Researcher: The target is a low molecular weight protein-tyrosine-phosphatase from an uncultured Campylobacter species.

Target sequence: MRLLFVCHGNICRSPMAQSVMQNLIDQSGLSARVSVDSAATHADEIGSSPYYETQRLLKEQKVPLVAHRAVQVTPADYERYDLILCMDDENMRSLGRIFRGKDMAKVKFLLEFEEGNFADCDTLN

Starting minibinder: LKKYSDEEFVEVLLRKAVILMNIINPKSLEKDKEYAKIIREILEEFSSEEVDEESKSIIERNFKYLEKLEKAIEELEQ

Modelled complex:
């Protein structure tokens, strides 16, 4: 099962979610069955490493950082992933444009699994 | 024997991911306690079946990690 976490820039929320989820997958013994990746709706941070504060917070909680550089979601990603998790309404609207004409049932808010506030990202939220 | 799907386990892991992200950058931990209880109920339901060996191992590891999350929530409240 292939998961994609999506946020605006792919430097804060989605890389954090990727590292958190990879840790949970590994601890559960599911790494042969479940995979996780992350990407951005926008191109402004392509090639960047996760934000320093994101890296620091993961280290503080002893969650291994997944080595990752920001990439942008492409239309082909619709077929590459079984479940796509986004962080806010802006992400959902952007994915609707990128995946135009596709069934959006596989695209869900991470908040559908719990409402949360991820306040330490460099977003306008 | 019952074999649980990847989707069923991924839902449990996504619920844990939300809790862990709140622990990493906390705003409020009160709801995390309630969500941990929900996860425990799901895992207990999974355990109540006669399950195959692989699913049993995954469930047991998920219980162990849930205990770590519950302890971390308690420590942050002090």
């Amino acid at each position: 099962m292939r998961l994609l976490f999506v946020c605006h820039g792919n430097i804060c929320r989605s890389p954090m979610a990727q590292s958190v989820m990879q840790n949970l997958i590994d601890q559960s013994g599911l790494s042969a069955r479940v995979s996780v990746d992350s990407a951005a709706t926008h191109a402004d941070e392509i090639g960047s490493s996760p934000y320093y504060e994101t890296q620091r917070l993961l280290k503080e909680q002893k969650v291994p950082l997944v080595a990752h550089r920001a990439v942008q979601v492409t239309p082909a990603d619709y077929e590459r992933y079984d479940l796509i998790l986004c962080m806010d309404d802006e992400n959902m609207r952007s994915l609707g444009r990128i995946f135009r004409g596709k069934d959006m049932a596989k695209v869900k808010f991470l908040l559908e699994f719990e409402e949360g506030n991820f306040a330490d990202c460099d977003t306008l939220n | 024997l019952k074999k649980y799907s990847d989707e069923e386990f991924v839902e449990v892991l996504l619920r844990k991911a939300v809790i862990l992200m709140n622990i990493i950058n906390p705003k409020s931990l009160e709801k995390d306690k309630e969500y941990a209880k929900i996860i425990r109920e799901i895992l207990e339901e999974f355990s109540s079946e006669e399950v195959d060996e692989e699913s049993k191992s995954i469930i047991e590891r998920n219980f162990k990690y849930l205990e770590k999350l519950e302890k971390a929530i308690e420590e942050l409240e002090q």

Modeller: All structures and binding outcomes here are computed predictions, not measurements.

Researcher: What does F9I/L13I/D32E do to the starting design?

Modeller: It is predicted to diminish binding greatly. Binder F9 rests against target L30, which the smaller I9 only grazes. I13 keeps the leucine's contacts with target M21, L24 and I25, but binder K16 loses target L24, and E32 puts a negative charge near target E114. Looser packing and repulsion may both contribute.

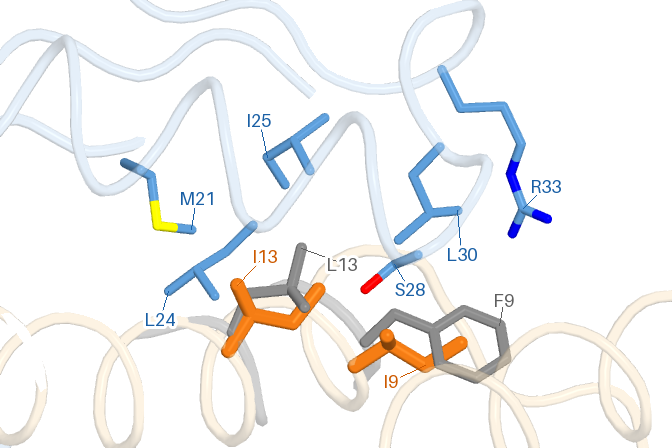
L13I and F9I near target M21, L24, I25 and L30, with old side chains gray, new ones orange and target residues blue. The close-ups each come from a single predicted structure, whose polar contacts are dashed; only those that persist from model to model count as bonds in the text.

Researcher: How about A17R/I58V/N62Q?

Modeller: That is expected to hurt badly. No reliable bound arrangement emerges, so the new contacts are unknown. Originally, binder I58 meets target L30, N62 hydrogen-bonds to target S28, and A17 lightly touches target V20, M21 and L24. A long, charged arginine plausibly fits that hydrophobic spot poorly.

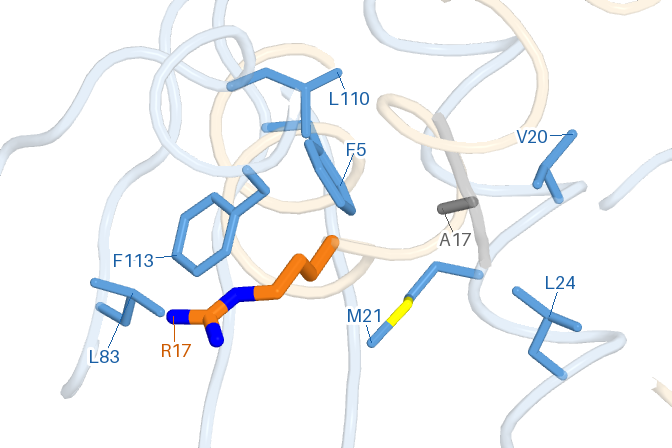
A17R overlaid on the starting pose, among target F5, V20, M21, L24 and L110.

Researcher: And Y35H/R61Y/Y65T?

Modeller: This mutant is predicted to diminish binding. Binder Y65, on helix 3, hydrogen-bonds to target N23 and lies against L24 and Q27, whereas the short threonine reaches only Q27. Binder M21 also loses target V20. Those losses may be the cost, since Y61 still meets target Q27 and S28, and H35 keeps target E114 while adding a hydrogen bond to the F113 backbone.

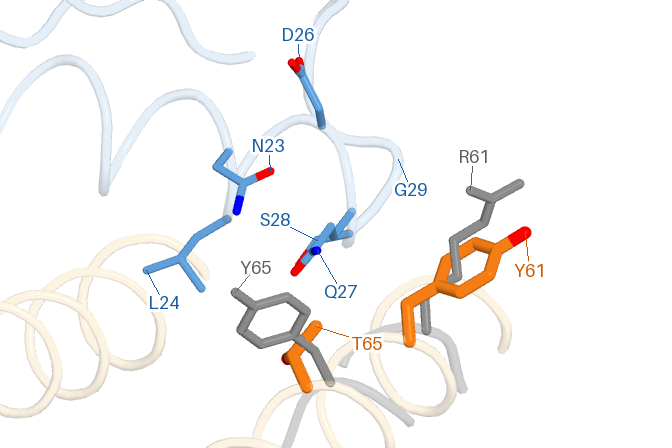
R61Y and Y65T beside target N23, L24, Q27 and S28.

Researcher: What happens with K27R/D32E/Y65L?

Modeller: It is expected to hurt as well. Binder positions 27 and 32, on helix 2, make no lasting target contact before or after. L65 lacks the tyrosine's ring and hydroxyl, keeping target Q27 but losing N23 and L24, and binder M21 again parts from target V20. That suggests a cost at position 65 in this design, without isolating it.

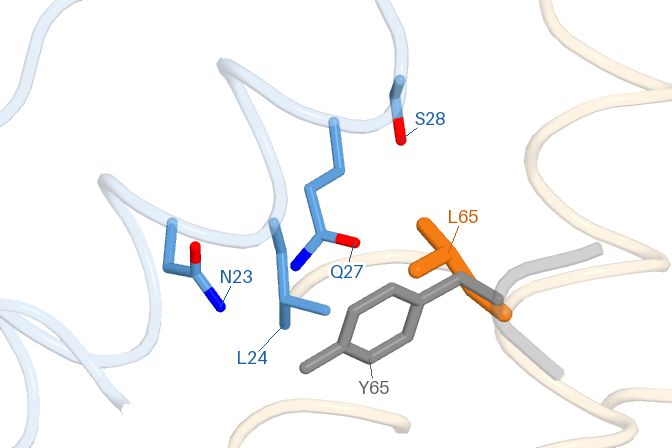
Y65L facing target N23, L24, Q27 and S28.

Researcher: How does S5H/E54L/I58L fare?

Modeller: It is predicted to diminish binding sharply, and no dependable complex forms. In the starting binder, S5 grazes target R33, E54 forms a salt bridge with it, and I58 sits against target L30. Leucine at 54 cannot pair with the arginine's charge, which is one possible cause.

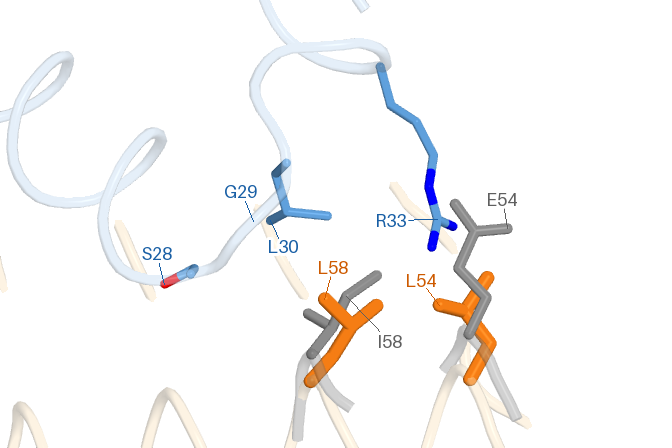
I58L and E54L near target S28, G29, L30 and R33.

Researcher: What about D6Y/L13F/A17L?

Modeller: These are expected to hurt a great deal. Along binder helix 1, F13 adds target S28 and L30, L17 reaches a patch including target F5 and L110, and L20 gains target L24. However, Y6 trades the salt bridge to target R33 for a hydrogen bond and moves from target M1 to L30. Binder F9 loses target L30, and binder M21 loses target V20. The added bulk may displace useful contacts.

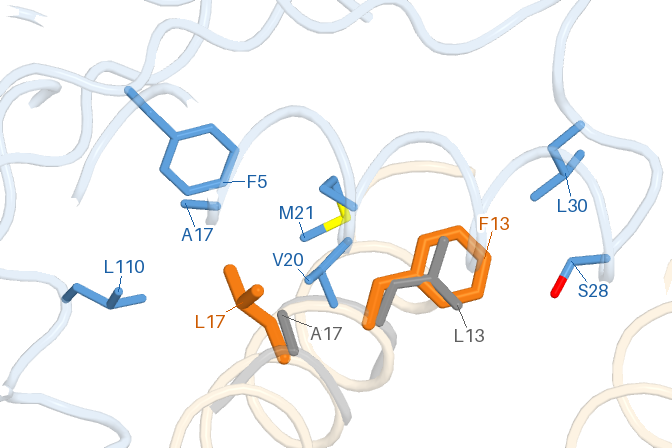
L13F and A17L among target F5, A17, V20, M21, S28, L30 and L110.

Researcher: What comes of V18T/L20Q/F46Y?

Modeller: This is predicted to boost binding, and it becomes the working design. On binder helix 1, V18 lay against target L110, F113 and E114, while T18 meets L111 instead. Binder Q20 keeps the leucine's contact with target V20 and adds V63. Position 46 stays off the interface. Polar side chains that can still pack may suit these sites, though no single mutation can take the credit.

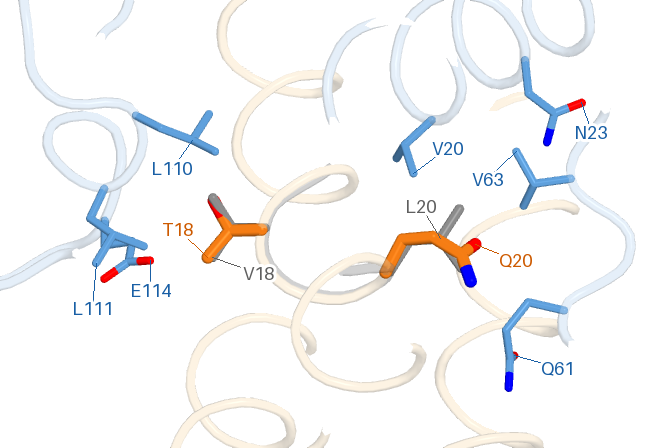
V18T and L20Q with target V20, V63, L110, L111 and E114.

Researcher: On that background, what does I24A/N25D/I58V do?

Modeller: It is expected to hurt severely, leaving the binder without a credible placement. In the working design, loop residue I24 nestles against target M16, L57 and Q61, N25 brushes target L124, and I58 meets target L30. The mutant trims hydrophobic side chains and adds a negative charge, and either could matter.

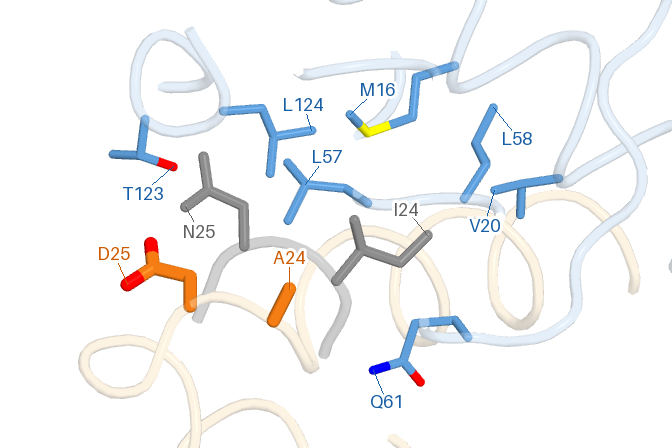
I24A and N25D overlaid on the earlier pose, near target M16, L57, Q61 and L124.

Researcher: And R15L/I24K/S28A?

Modeller: Together they are predicted to boost binding greatly, and all three join the working design. Binder R15 lay against target F113 and hydrogen-bonded to its backbone, whereas L15 makes a hydrophobic contact with target L111. K24 gives up the isoleucine's packing and only skims target L57 and E60, while binder position 28 stays clear. Elsewhere, binder Q20 gains backbone and side-chain hydrogen bonds to target Q61, and N22 meets target F113, although binder M21 loses target V20. Helix 1 may be settling into a better fit overall.

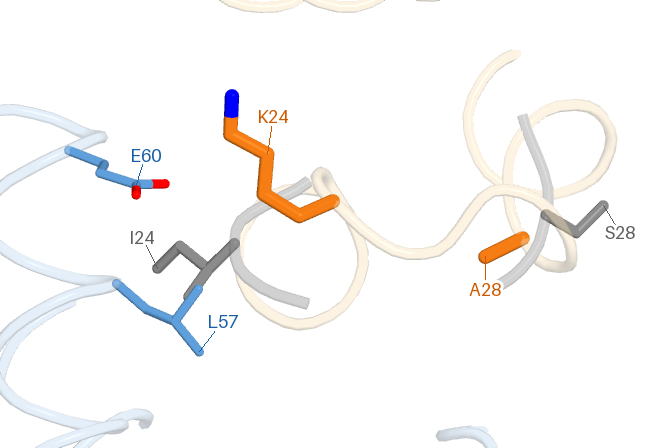
I24K and S28A with target L57 and E60, the old binder overlaid on the new pose.

Researcher: Where does E7N/L15F/N25L lead?

Modeller: It is expected to hurt heavily, with no trustworthy complex to inspect. Beforehand, binder E7 touches target M1, L15 touches target L111, and N25 grazes target E114 and N117. Phenylalanine might crowd the L15 site, but the other mutations could equally be responsible.

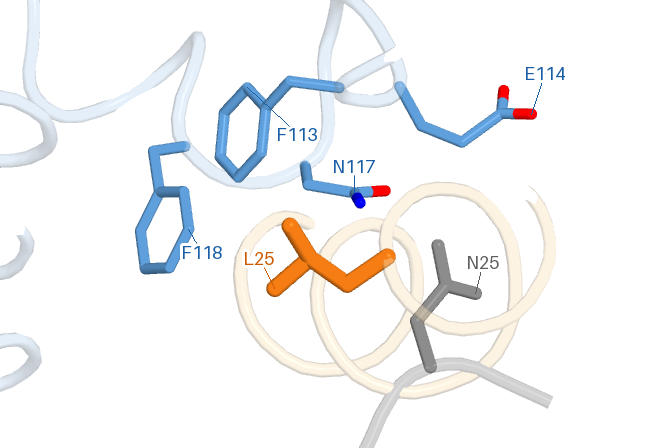
N25L overlaid on the earlier pose, near target F113, E114, N117 and F118.

Researcher: What is the prediction for Y4L/I58V/R61M?

Modeller: Predicted binding is about the same, so the working design stays. Binder L4 keeps the hydrogen bond to target R33, which uses the binder's backbone and needs no tyrosine. V58 still reaches target L30, and M61 keeps target S28 while adding Q27. Valine's acceptance here suggests that the earlier I58V mutants suffered mainly from their other mutations.

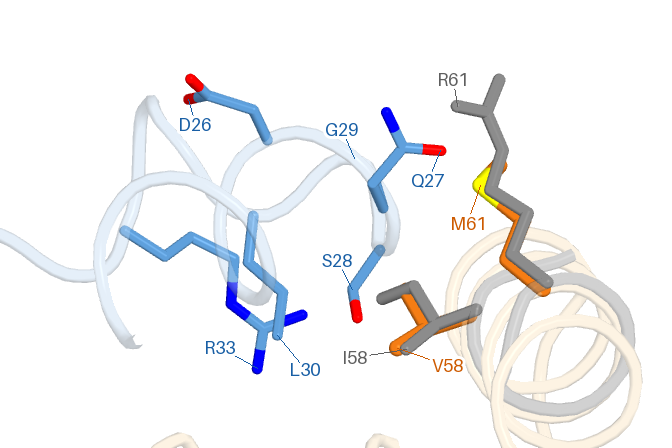
R61M and I58V beside target Q27, S28, L30 and R33.

Researcher: And for V10A/I23L/Y65L?

Modeller: Little change in binding is expected. Binder A10 keeps target M1 but loses L3 and V34, L23 preserves contact with target Q61, and L65 again loses target N23 and L24. Binder N22 leaves target F113, while binder M21 gains target L111 and N25 gains target G116 and a hydrogen bond to the E115 backbone. Either the gains offset the losses, or Y65 matters less in this design.

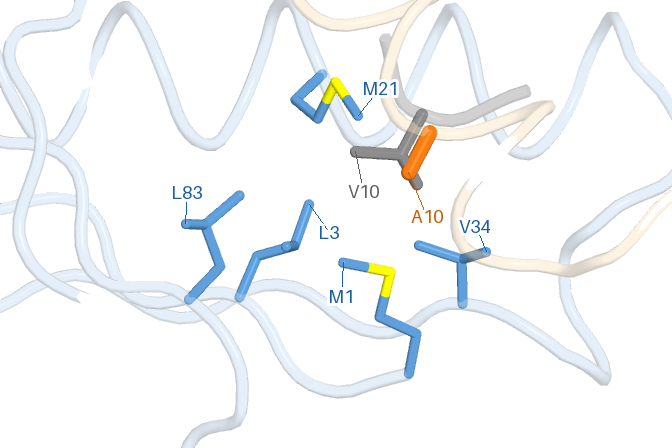
V10A among target M1, L3, M21, V34 and L83.

Researcher: How does T18N/Q20E/K24G compare?

Modeller: It is predicted to leave binding roughly unchanged. Binder N18 exchanges contact with target L111 for a hydrogen bond to the L110 backbone. E20 keeps target V20 and the backbone hydrogen bond to Q61 but loses the side-chain one. G24 drops the lysine's faint contacts, and binder N22 loses target F113. Neither the glutamine's amide nor the lysine appears essential.

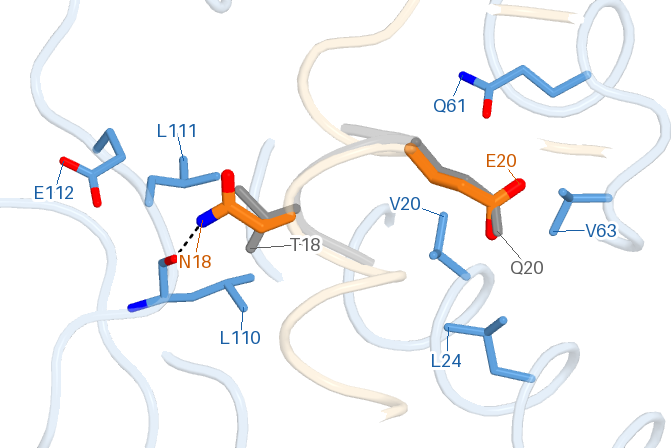
Q20E and T18N with target V20, Q61, L110 and L111.

Researcher: What follows from E7I/Y35K/E54I?

Modeller: That combination is predicted to diminish binding steeply. Binder I54 loses the salt bridge to target R33, I7 scarcely reaches target M1, and K35 only skims target L111, where the tyrosine sat snugly. Binder Y4 also loses target R33, and D6 loses target M1. New contacts from binder T18 to target L110 and from K31 to target E114, the latter a salt bridge, apparently cannot compensate.

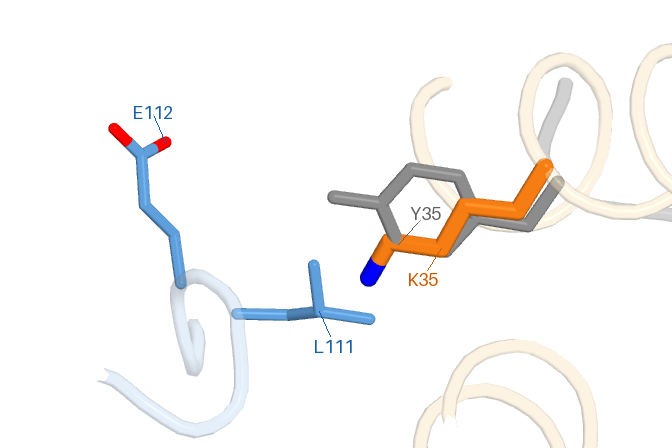
Y35K beside target L111 and E112.

Researcher: What about T18S/K24G/E75K?

Modeller: It is expected neither to help nor to hurt appreciably. Binder S18 leaves target L111 and brushes L110, G24 grazes target N117, and position 75 stays off the interface. Binder N22 loses target F113, but binder M21 gains target L111, while N25 hydrogen-bonds to the backbone of target E115 and K27 pairs with its charge. This region seems able to swap contacts at little cost.

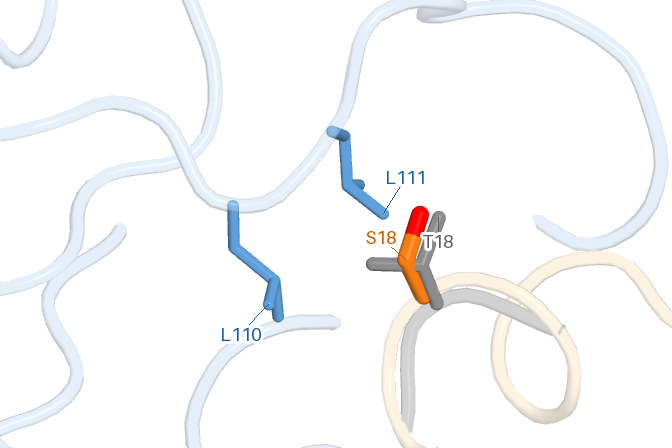
T18S next to target L110 and L111.

Researcher: And D6R/Q20L/N62I?

Modeller: This mutant is expected to hurt badly and yields no convincing bound structure. Binder D6 had formed a salt bridge with target R33, which arginine would tend to repel. L20 and I62 cannot make the side-chain hydrogen bonds that Q20 and N62 made to target Q61 and S28. Since Q20E was tolerated without its bond, positions 6 and 62 are the likelier suspects.

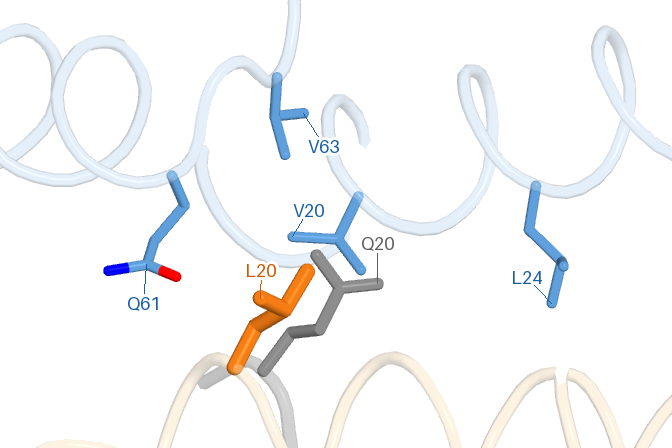
Q20L near target V20, L24, Q61 and V63.

Researcher: What does D32N/R40K/S55F change?

Modeller: Predicted binding holds about level. Binder positions 32 and 40 remain out of contact, and F55 just brushes target R33, which the serine did not steadily reach. Binder Y4 and Q20 lose their backbone hydrogen bonds to target R33 and Q61, perhaps offset by binder K3 no longer sitting near the like charge of R33.

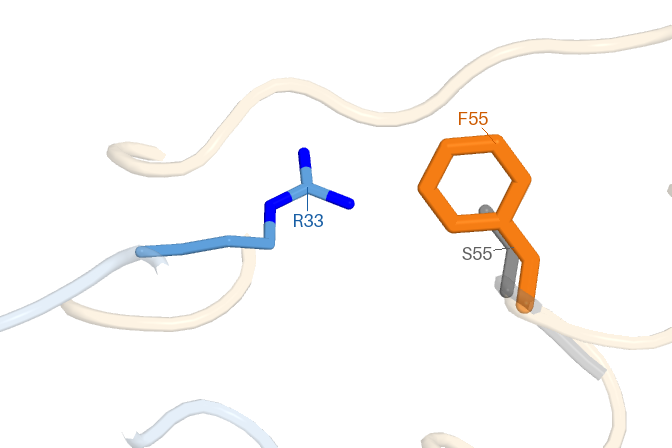
S55F beside target R33.

Researcher: How does Y4E/N25D/R61K turn out?

Modeller: It is predicted to diminish binding. Binder E4 loses the backbone hydrogen bond to target R33, D6 loses target M1, and N22 loses target F113, although K61 adds target Q27 and binder M21 adds target L111. D25, like the asparagine, only skims the loop around target N117. Its charge may suit that acidic stretch poorly, but the contacts do not settle the cause.

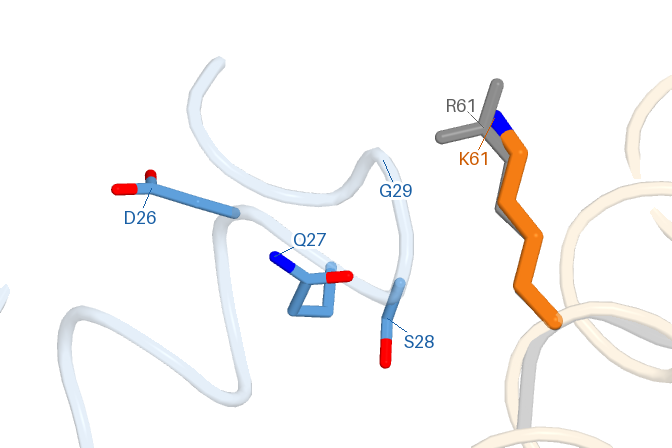
R61K near target D26, Q27, S28 and G29.

Researcher: What happens with D6Q/E7I/Y35N?

Modeller: It is expected to hurt greatly, and the binder cannot be placed reliably. In the working design, D6 pairs with target R33, E7 touches target M1, and Y35 rests on target L111. Removing the charges and the aromatic ring may loosen separate parts of the interface at once.

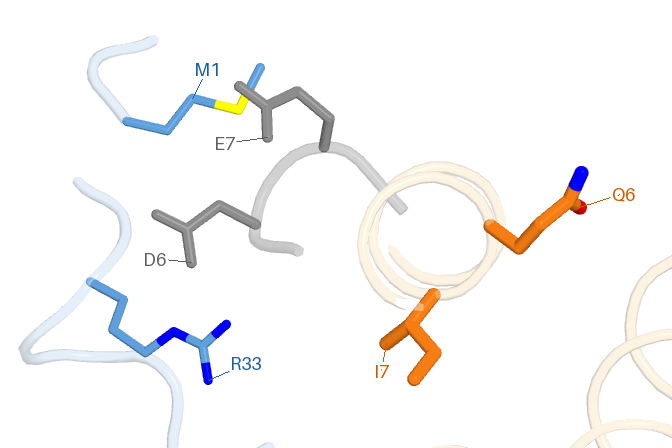
D6Q and E7I overlaid on the earlier pose, beside target M1 and R33.

Researcher: Which design is best overall?

Modeller: The one carrying V18T/L20Q/F46Y and R15L/I24K/S28A, which together are predicted to boost binding greatly over the start, with a confidently modelled interface.

Final sequence: LKKYSDEEFVEVLLLKATIQMNIKNPKALEKDKEYAKIIREILEEYSSEEVDEESKSIIERNFKYLEKLEKAIEELEQ

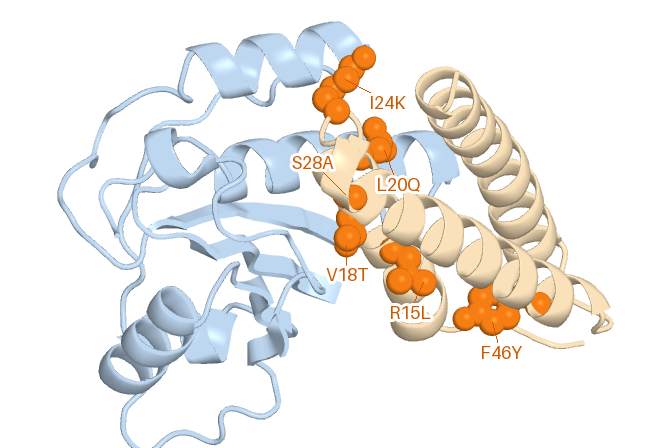
The whole final complex, with the target pale blue, the binder pale orange and side chains that differ from the start as orange spheres.

Researcher: So what does this target want from a binder?

Modeller: The predictions favor a hydrophobic face on helix 1, with binder F9, V10, L13 and L14 covering target M1, L3, F5, M21, L24, I25 and L30. Alanine is tolerated at 10, but mutants altering 13 or enlarging A17 fare poorly. Against target L111, the favored design places binder L15 and the ring of Y35.

They also favor acidic side chains at binder 6 and 54 to pair with target R33, and asparagine at 62 to hydrogen-bond to target S28. Every mutant replacing one of these is expected to hurt greatly, though always alongside other mutations. Polar residues suit binder 18 and 20, position 24 needs no hydrophobic side chain, and 58 accepts isoleucine or valine. Y65 is a reasonable choice against target N23 and L24, but can be dispensable.

The predictions argue against removing the charges that face target R33, crowding the hydrophobic face, or replacing binder E7, N25 or Y35, whose mutants all rank lower. Extra contacts alone do not ensure better predicted binding.